Designing a minibinder against YlqD

A tyrosine stood amid the binding site on YlqD, a protein from Brochothrix, on a helix that mixed hydrophobic side chains with glutamates. An 80-residue helical minibinder was modelled against this helix and the neighboring strands.

Target sequence, possibly one domain of the protein: MNILQRIQVKRVLTTEALEHIQESFDLKKKQLQMEIEQLKFQQKKQLHLSKQPEDKITAYFVNEIEKREEQLAIIVYEGDQLNILPLGSEIIEREVEALVPIKVGDQWSSIQTNKEIVIKDDIIIEIRTR

Starting binder: SEEEEEREEQQRIRQSLKSIIRLQEVIGSAPKNGMKLIAKQMKRLKDPELREEVKKLLRKLKEIVPSTPETEEQFKELLQ

Folding the sequences together gives this model.
């Protein structure tokens, strides 16, 4: 029987990594801004064409726009904080899932250990067990 | 499905909160703008188990960040 274990992936903040992360943030900002403008356009269109109550249409689009505005604010904050971190810092990049085989007789505490993958540029440099 | 999308959204919110909190831990500070983002995201996090997971991280952050009247008020609001 297999269970899923979430593993944290950390990236060493090199000059190259910082540049790539900031470029990725810039692209995400632009995409979110475009999505917000499209949502505003679709809101106006639905208010004009739809027979649904105006309050229901407005509530849906306001909620969808707020989600994107909050994601945008988070990316801006993260970008600002990354600029003040020392190079060589380990930052959280993502989580991945691993299949861990289990059987009767296994120690539960051994399965519950926290694992971390540390990458530097394109290389796994360390796998930690905590 | 709509249920699957809600579950994925809750996990995204959890991940965003952990990311912000981790950055503040590494820096050793709790800037107002970051704390406001945490507060907004905490309001969107509805799953009680995920909320408690994030609160544990916030308690650890509180131990690291210098205690001021401002930071005490910010953490009080978040940990309610």
């Amino acid at each position: 029987m297999n269970i899923l274990q979430r593993i944290q992936v950390k990236r060493v903040l090199t000059t190259e990594a910082l540049e790539h992360i900031q470029e990725s943030f810039d692209l995400k900002k632009k995409q979110l801004q475009m999505e917000i403008e499209q949502l505003k356009f679709q809101q106006k269109k639905q208010l004009h064409l739809s027979k649904q109550p105006e309050d229901k249409i407005t509530a849906y689009f306001v909620n969808e726009i707020e989600k994107r505005e909050e994601q945008l604010a988070i990316i801006v904050y993260e970008g600002d904080q990354l600029n003040i971190l020392p190079l060589g810092s380990e930052i959280i990049e993502r989580e991945v899932e691993a299949l861990v085989p289990i059987k009767v007789g296994d120690q539960w505490s051994s399965i519950q250990t926290n694992k971390e993958i540390v990458i530097k540029d394109d290389i796994i440099i360390e796998i930690r067990t905590r | 499905s709509e249920e699957e999308e809600e579950r994925e959204e809750q996990q995204r919110i959890r991940q965003s909160l952990k990311s912000i909190i981790r950055l503040q831990e590494v820096i050793g500070s709790a800037p107002k703008n970051g704390m406001k983002l945490i507060a907004k995201q905490m309001k969107r996090l509805k799953d009680p188990e995920l909320r408690e997971e994030v609160k544990k991280l916030l308690r650890k952050l509180k131990e690291i960040v210098p205690s001021t009247p401002e930071t005490e008020e910010q953490f009080k609001e978040l940990l309610q």

All structures were computed, and every verdict on binding came from a prediction about the interface rather than a measurement. The target's tyrosine, Y77, met binder residues I20 and Q24 from helix 1 and N33 and L37 from helix 2. Binder R14 and K18 formed salt bridges with target E95, and binder R44 with target E66 and E70. Each trial was built on and compared with the best design so far, called the reference.

Trial 1 made the change V26R in binder helix 1, where the valine rested against target L85. The variant ranked lower, and the starting design remained the reference. The binder could not be placed reliably, perhaps because a long, charged side chain was a poor partner for leucine.

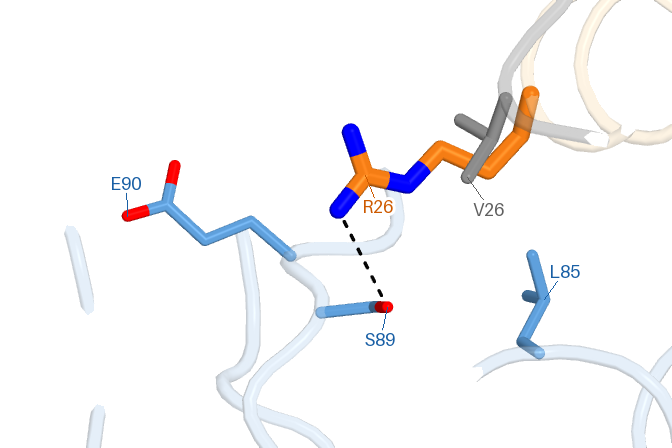
V26R is shown with the old side chain in gray, the new one in orange, and target L85, S89 and E90 in blue. In every panel, a dashed line is a polar contact in that particular model; the description keeps to bonds found in a majority of the models.

In trial 2, E9N replaced a helix 1 glutamate that only grazed target K67. The calculation disfavored the change and gave no dependable arrangement of the complex. A weak attraction to the lysine may have been lost, although so faint a contact explained little.

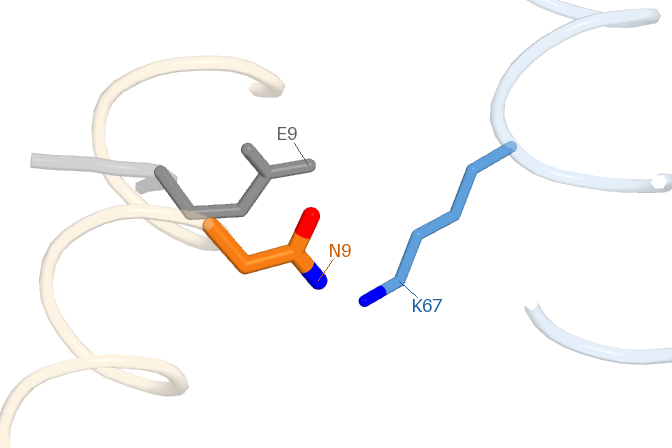
E9N is shown beside target K67.

Trial 3 introduced L23D at a helix 1 leucine lying against target E78. The variant was predicted to bind far worse, and its position on the target became uncertain. Aspartate probably both removed hydrophobic surface and brought a negative charge up to the glutamate.

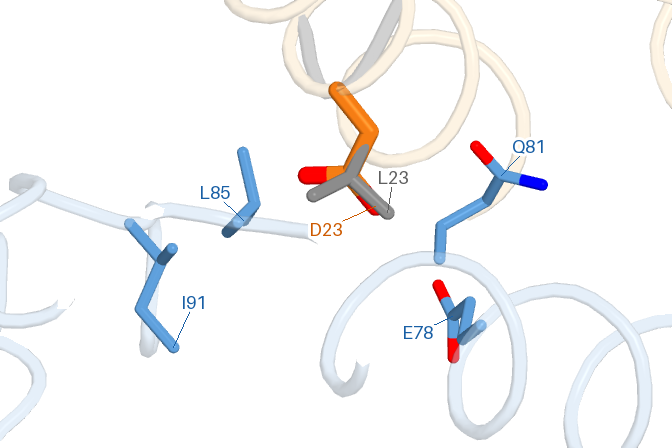
L23D is shown with target E78, Q81, L85 and I91.

The change in trial 4 was I27L, at a helix 1 residue touching target Q81 and L85. The modelled interface improved, and the variant became the reference. Leucine kept those neighbors and also reached target I84. Since the two side chains are isomers, the gain probably came from shape: leucine branches farther from the backbone, which also suits a helix.

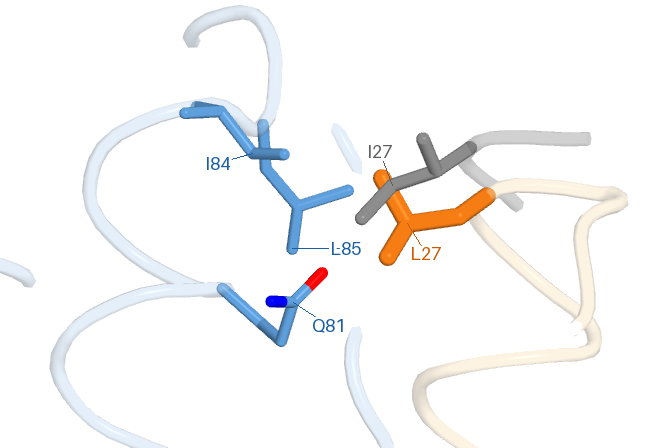
I27L is shown with target Q81, I84 and L85.

Trial 5 tested E53G in binder helix 3, where the glutamate made marginal contact with target R6. It ranked far lower. Glycine had no persistent partner on the target, but that small loss hardly accounted for the result. Its flexibility may have destabilized the helix, or the charge may have mattered at a distance.

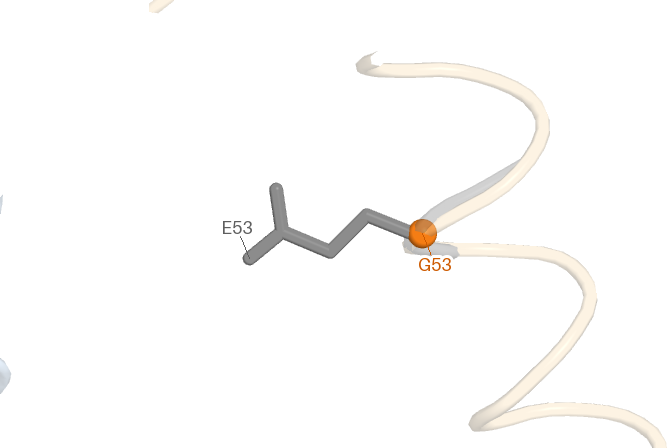
E53G is shown with no target residue near enough to draw.

In trial 6, R22Y replaced a helix 1 arginine that lay against I92 on a target strand. The variant was predicted to bind far better and became the reference. Tyrosine contacted target K10, E90, I91 and I92 and formed a hydrogen bond to the E90 backbone, while binder R44 gained contact with target K67. The ring probably covered this surface more fully, and it removed a positive charge that had sat near target K10 in the starting model.

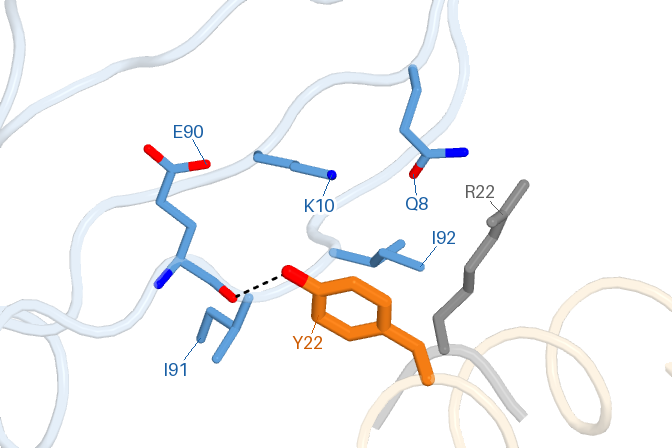
R22Y is shown among target Q8, K10, E90, I91 and I92.

Trial 7 combined L23R, Q24I and L37Y. Binder L23 had touched target E78, Q24 had formed a hydrogen bond to target Y77, and L37 had nestled among target A73, I74 and Y77. The combination was strongly disfavored, and no reliable complex emerged. Added charge, a lost hydrogen bond or crowding by the ring could each have contributed.

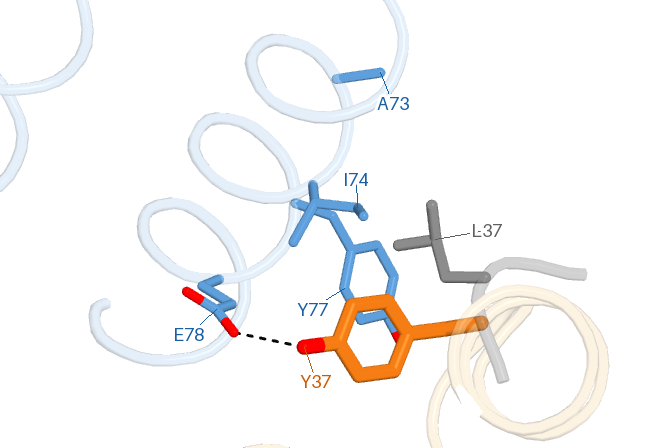
L37Y is shown with target A73, I74, Y77 and E78.

Trial 8 brought together K18R, L37G and E53I. In the reference, binder K18 paired with target E95, L37 covered the patch beside target Y77, and E53 now formed a salt bridge with target R6 while lying near the like-charged E95. The variant ranked far lower and could not be positioned with confidence. Losing the leucine side chain or the helix 3 salt bridge was a plausible cause, but the effects could not be separated.

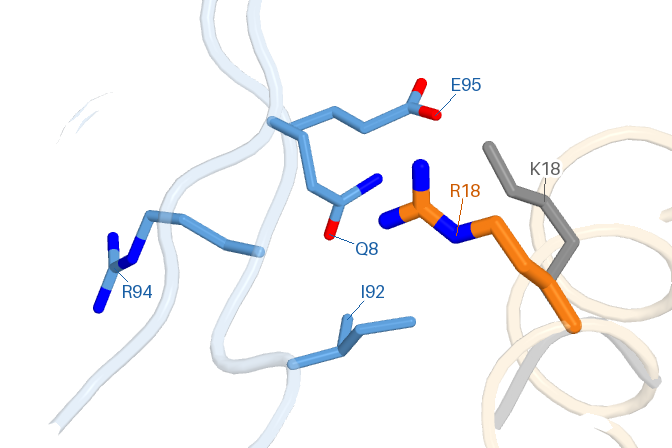
K18R is shown with target Q8, I92, R94 and E95.

In trial 9, E8R reversed the charge of a helix 1 residue that had no lasting contact with the target. The change was predicted to be tolerated but was not carried forward. Arginine likewise found no partner, which probably explained the indifference, although binder L23 gained contact with target Q81.

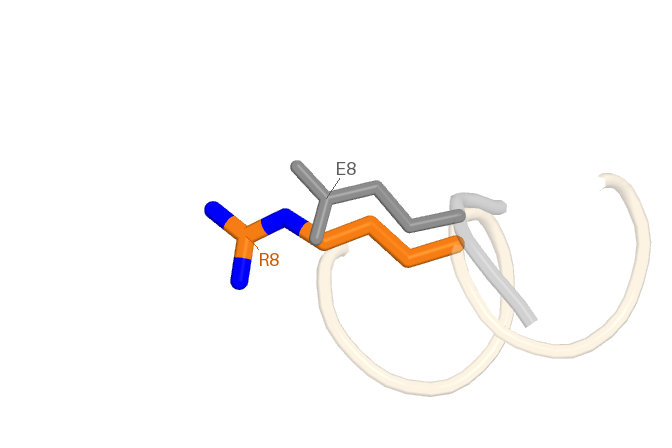
E8R is shown with no target residue within drawing range.

Trial 10 joined Q15K, Q41K and R44E. Binder Q15 had formed a hydrogen bond to target E95, and Q41 one to target E70 while touching I74. Binder R44 had engaged target N63, E66, K67 and E70. The modelled interface deteriorated sharply. The hydrogen bonds and salt bridges of the replaced residues disappeared, and new contacts from binder L23 to target Q81 and binder K40 to target E70 did not compensate. Repulsion between the new E44 and target E70 was a likely contributor, though it was not tested alone.

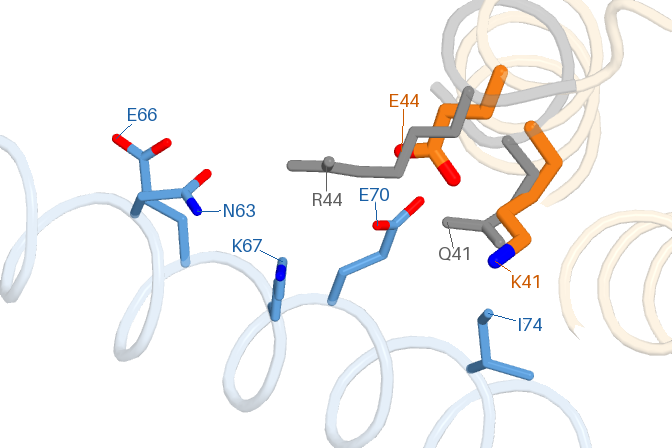
R44E and Q41K are shown with target N63, E66, K67, E70 and I74.

Trial 11 made the single change L37E, at the helix 2 leucine seated on target A73, I74 and Y77. Predicted binding was far worse, with no well-defined placement of the binder. This largely nonpolar patch probably could not repay the cost of stripping water from a carboxylate.

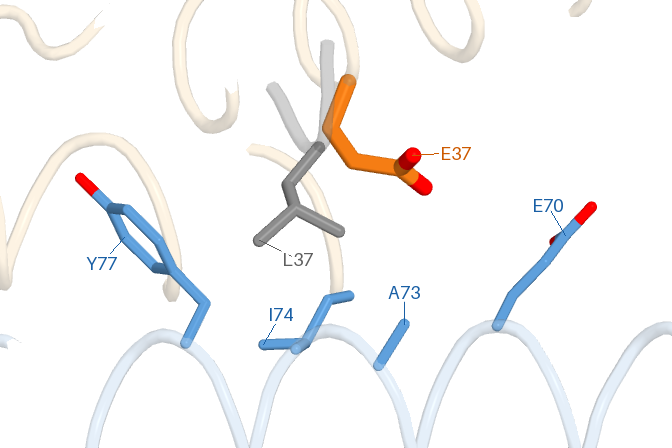
L37E is shown with target E70, A73, I74 and Y77.

Trial 12 combined R14F, L27K and Q41A. Binder R14 had paired with target E95 near R6, L27 had touched target Q81, I84 and L85, and Q41 had met target E70 and I74. The variant ranked lower. Its F14 made no sustained contact, K27 retained only target L85, and A41 had a backbone hydrogen bond with target E70. Binder E9 settled against target K67, but L37 lost target I74, and R44 lost its bonds to target N63 and E66. Such scattered losses could not be assigned to any one change.

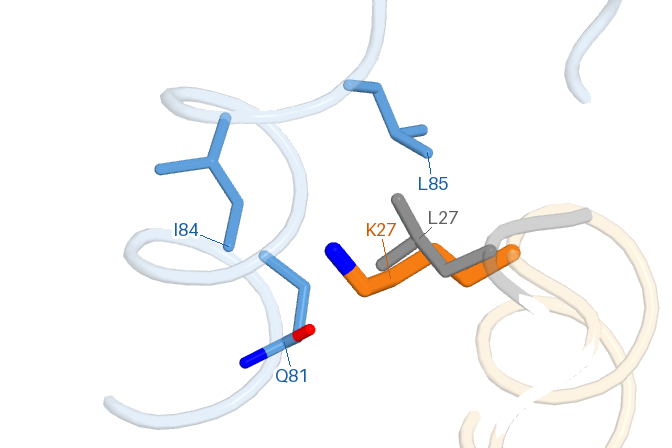
L27K is shown beside target Q81, I84 and L85.

In trial 13, P31S replaced a binder loop proline that leaned on target Y77. The ranking was essentially unchanged, and the reference was kept. Serine only brushed the ring, binder Q24 and N33 lost their contacts with it, and L23 gained target Q81. These particular contacts with the tyrosine therefore appeared dispensable.

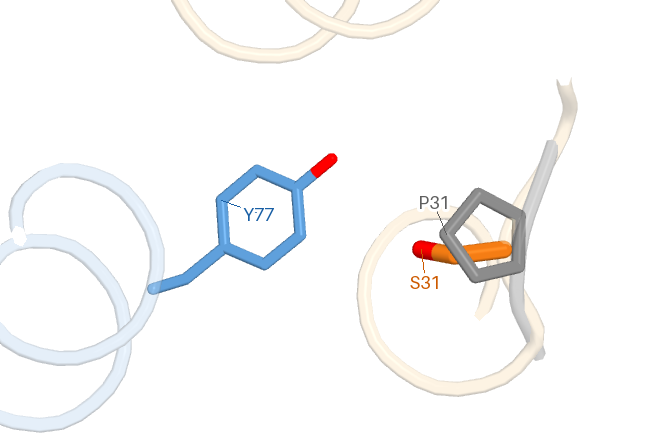
P31S is shown next to target Y77.

Trial 14 tested Y22K, at the binder tyrosine spanning target K10, E90, I91 and I92. The calculation strongly disfavored it. Lysine kept only target I92, and binder R44 lost target K67. The pattern resembled that of the original arginine, suggesting that a neutral ring suited this position better than a flexible, positive side chain.

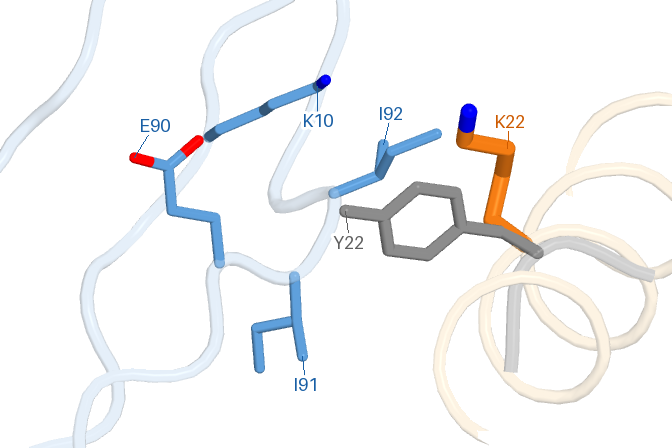
Y22K is shown with target K10, E90, I91 and I92.

Trial 15 made S16R, S19R and V26A along helix 1. Binder S16 had touched target I74, S19 had formed a hydrogen bond to target E78, and V26 had rested on target L85. The set was predicted to be advantageous and entered the reference. R16 kept target I74 and added a hydrogen bond to Q71, R19 lay against target E78, and A26 scarcely reached target L85. Binder K18 gained a hydrogen bond to target Q8 and L23 reached target L82, although Y22 lost target K10 and E90. Long, positive side chains may have suited the acidic target helix, but the gain belonged to the set as a whole.

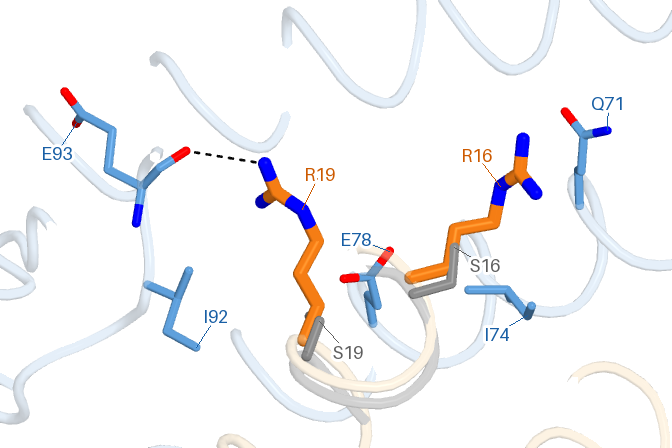
S19R and S16R are shown with target Q71, I74, E78, I92 and E93.

In trial 16, L37D replaced the leucine that still covered target A73, I74 and Y77. The variant ranked far lower and yielded no trustworthy model of the complex. As with glutamate, a charge on the hydrophobic patch was the likely cause.

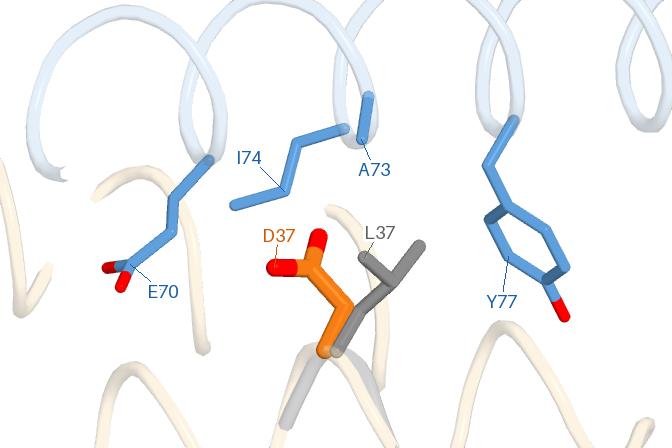
L37D is shown among target E70, A73, I74 and Y77.

Trial 17 introduced R19V at the arginine lying along target E78. The variant was predicted to bind worse, so arginine stayed. Valine still touched the glutamate, but binder L23 lost target L82. Arginine's length, charge or greater helix propensity may have helped seat the binder.

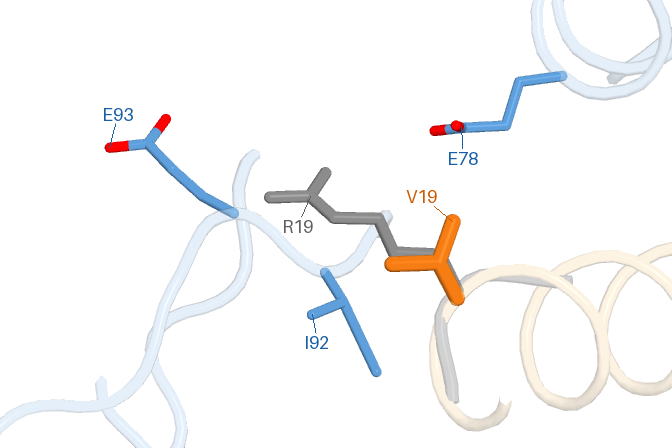
R19V is shown with target E78, I92 and E93.

In trial 18, Q41S shortened the helix 2 residue that formed a hydrogen bond to target E70 and touched I74. The calculation favored neither design, and the reference stood. Serine lost the bond and only skimmed the isoleucine, suggesting that the glutamine's contacts added little.

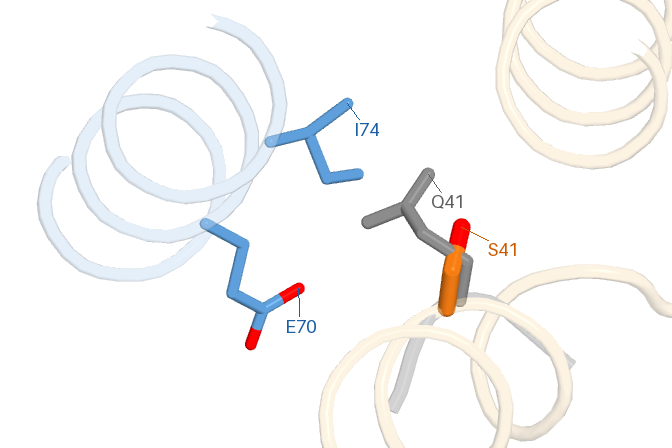
Q41S is shown beside target E70 and I74.

Trial 19 made I20V, at a helix 1 isoleucine touching target I74 and Y77. The variant ranked about the same and was not adopted. Valine retained only the tyrosine contact, which was apparently enough for a smaller hydrophobic residue to serve.

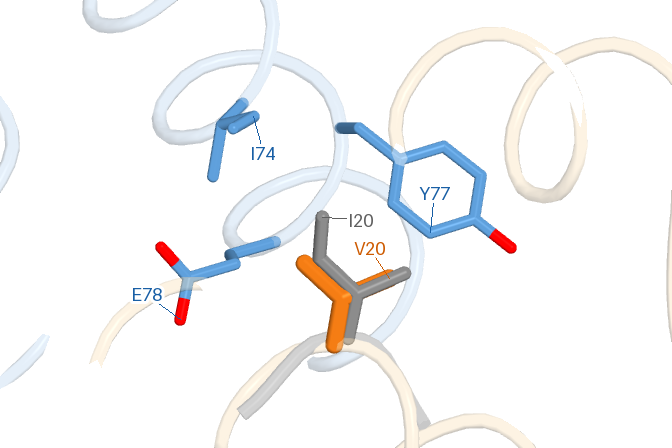
I20V is shown with target I74, Y77 and E78.

The best design was the reference established in trial 15, carrying S16R, S19R, R22Y, V26A and I27L. It ranked far higher than the start, and its interface was predicted with confidence.

Final binder: SEEEEEREEQQRIRQRLKRIIYLQEALGSAPKNGMKLIAKQMKRLKDPELREEVKKLLRKLKEIVPSTPETEEQFKELLQ

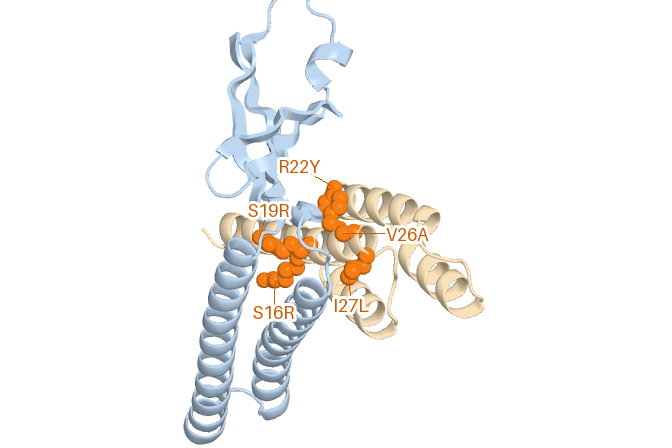
The whole final complex is shown with the target in pale blue, the binder in pale orange, and the side chains that differ from the start as orange spheres.

Against this target, the predictions favored hydrophobic side chains along the helix bearing Y77: binder L37 on target A73, I74 and Y77, binder L23 on target E78 and L82, and binder L27 on target Q81, I84 and L85. Beside target I92, they strongly preferred tyrosine to arginine or lysine at binder position 22. Positive residues surrounded these contacts. Arginine was favored over valine at binder position 19, while support for R16 near target Q71, R44 near target E70, and R14 and K18 near target E95 came only from modelled contacts and combined changes.

Binder positions 8, 20, 31 and 41 accepted the single changes tried. The calculation disfavored arginine at binder position 26 and asparagine at 9, and it weighed heavily against glycine at 53 and an acidic side chain in place of the leucine at 23 or 37.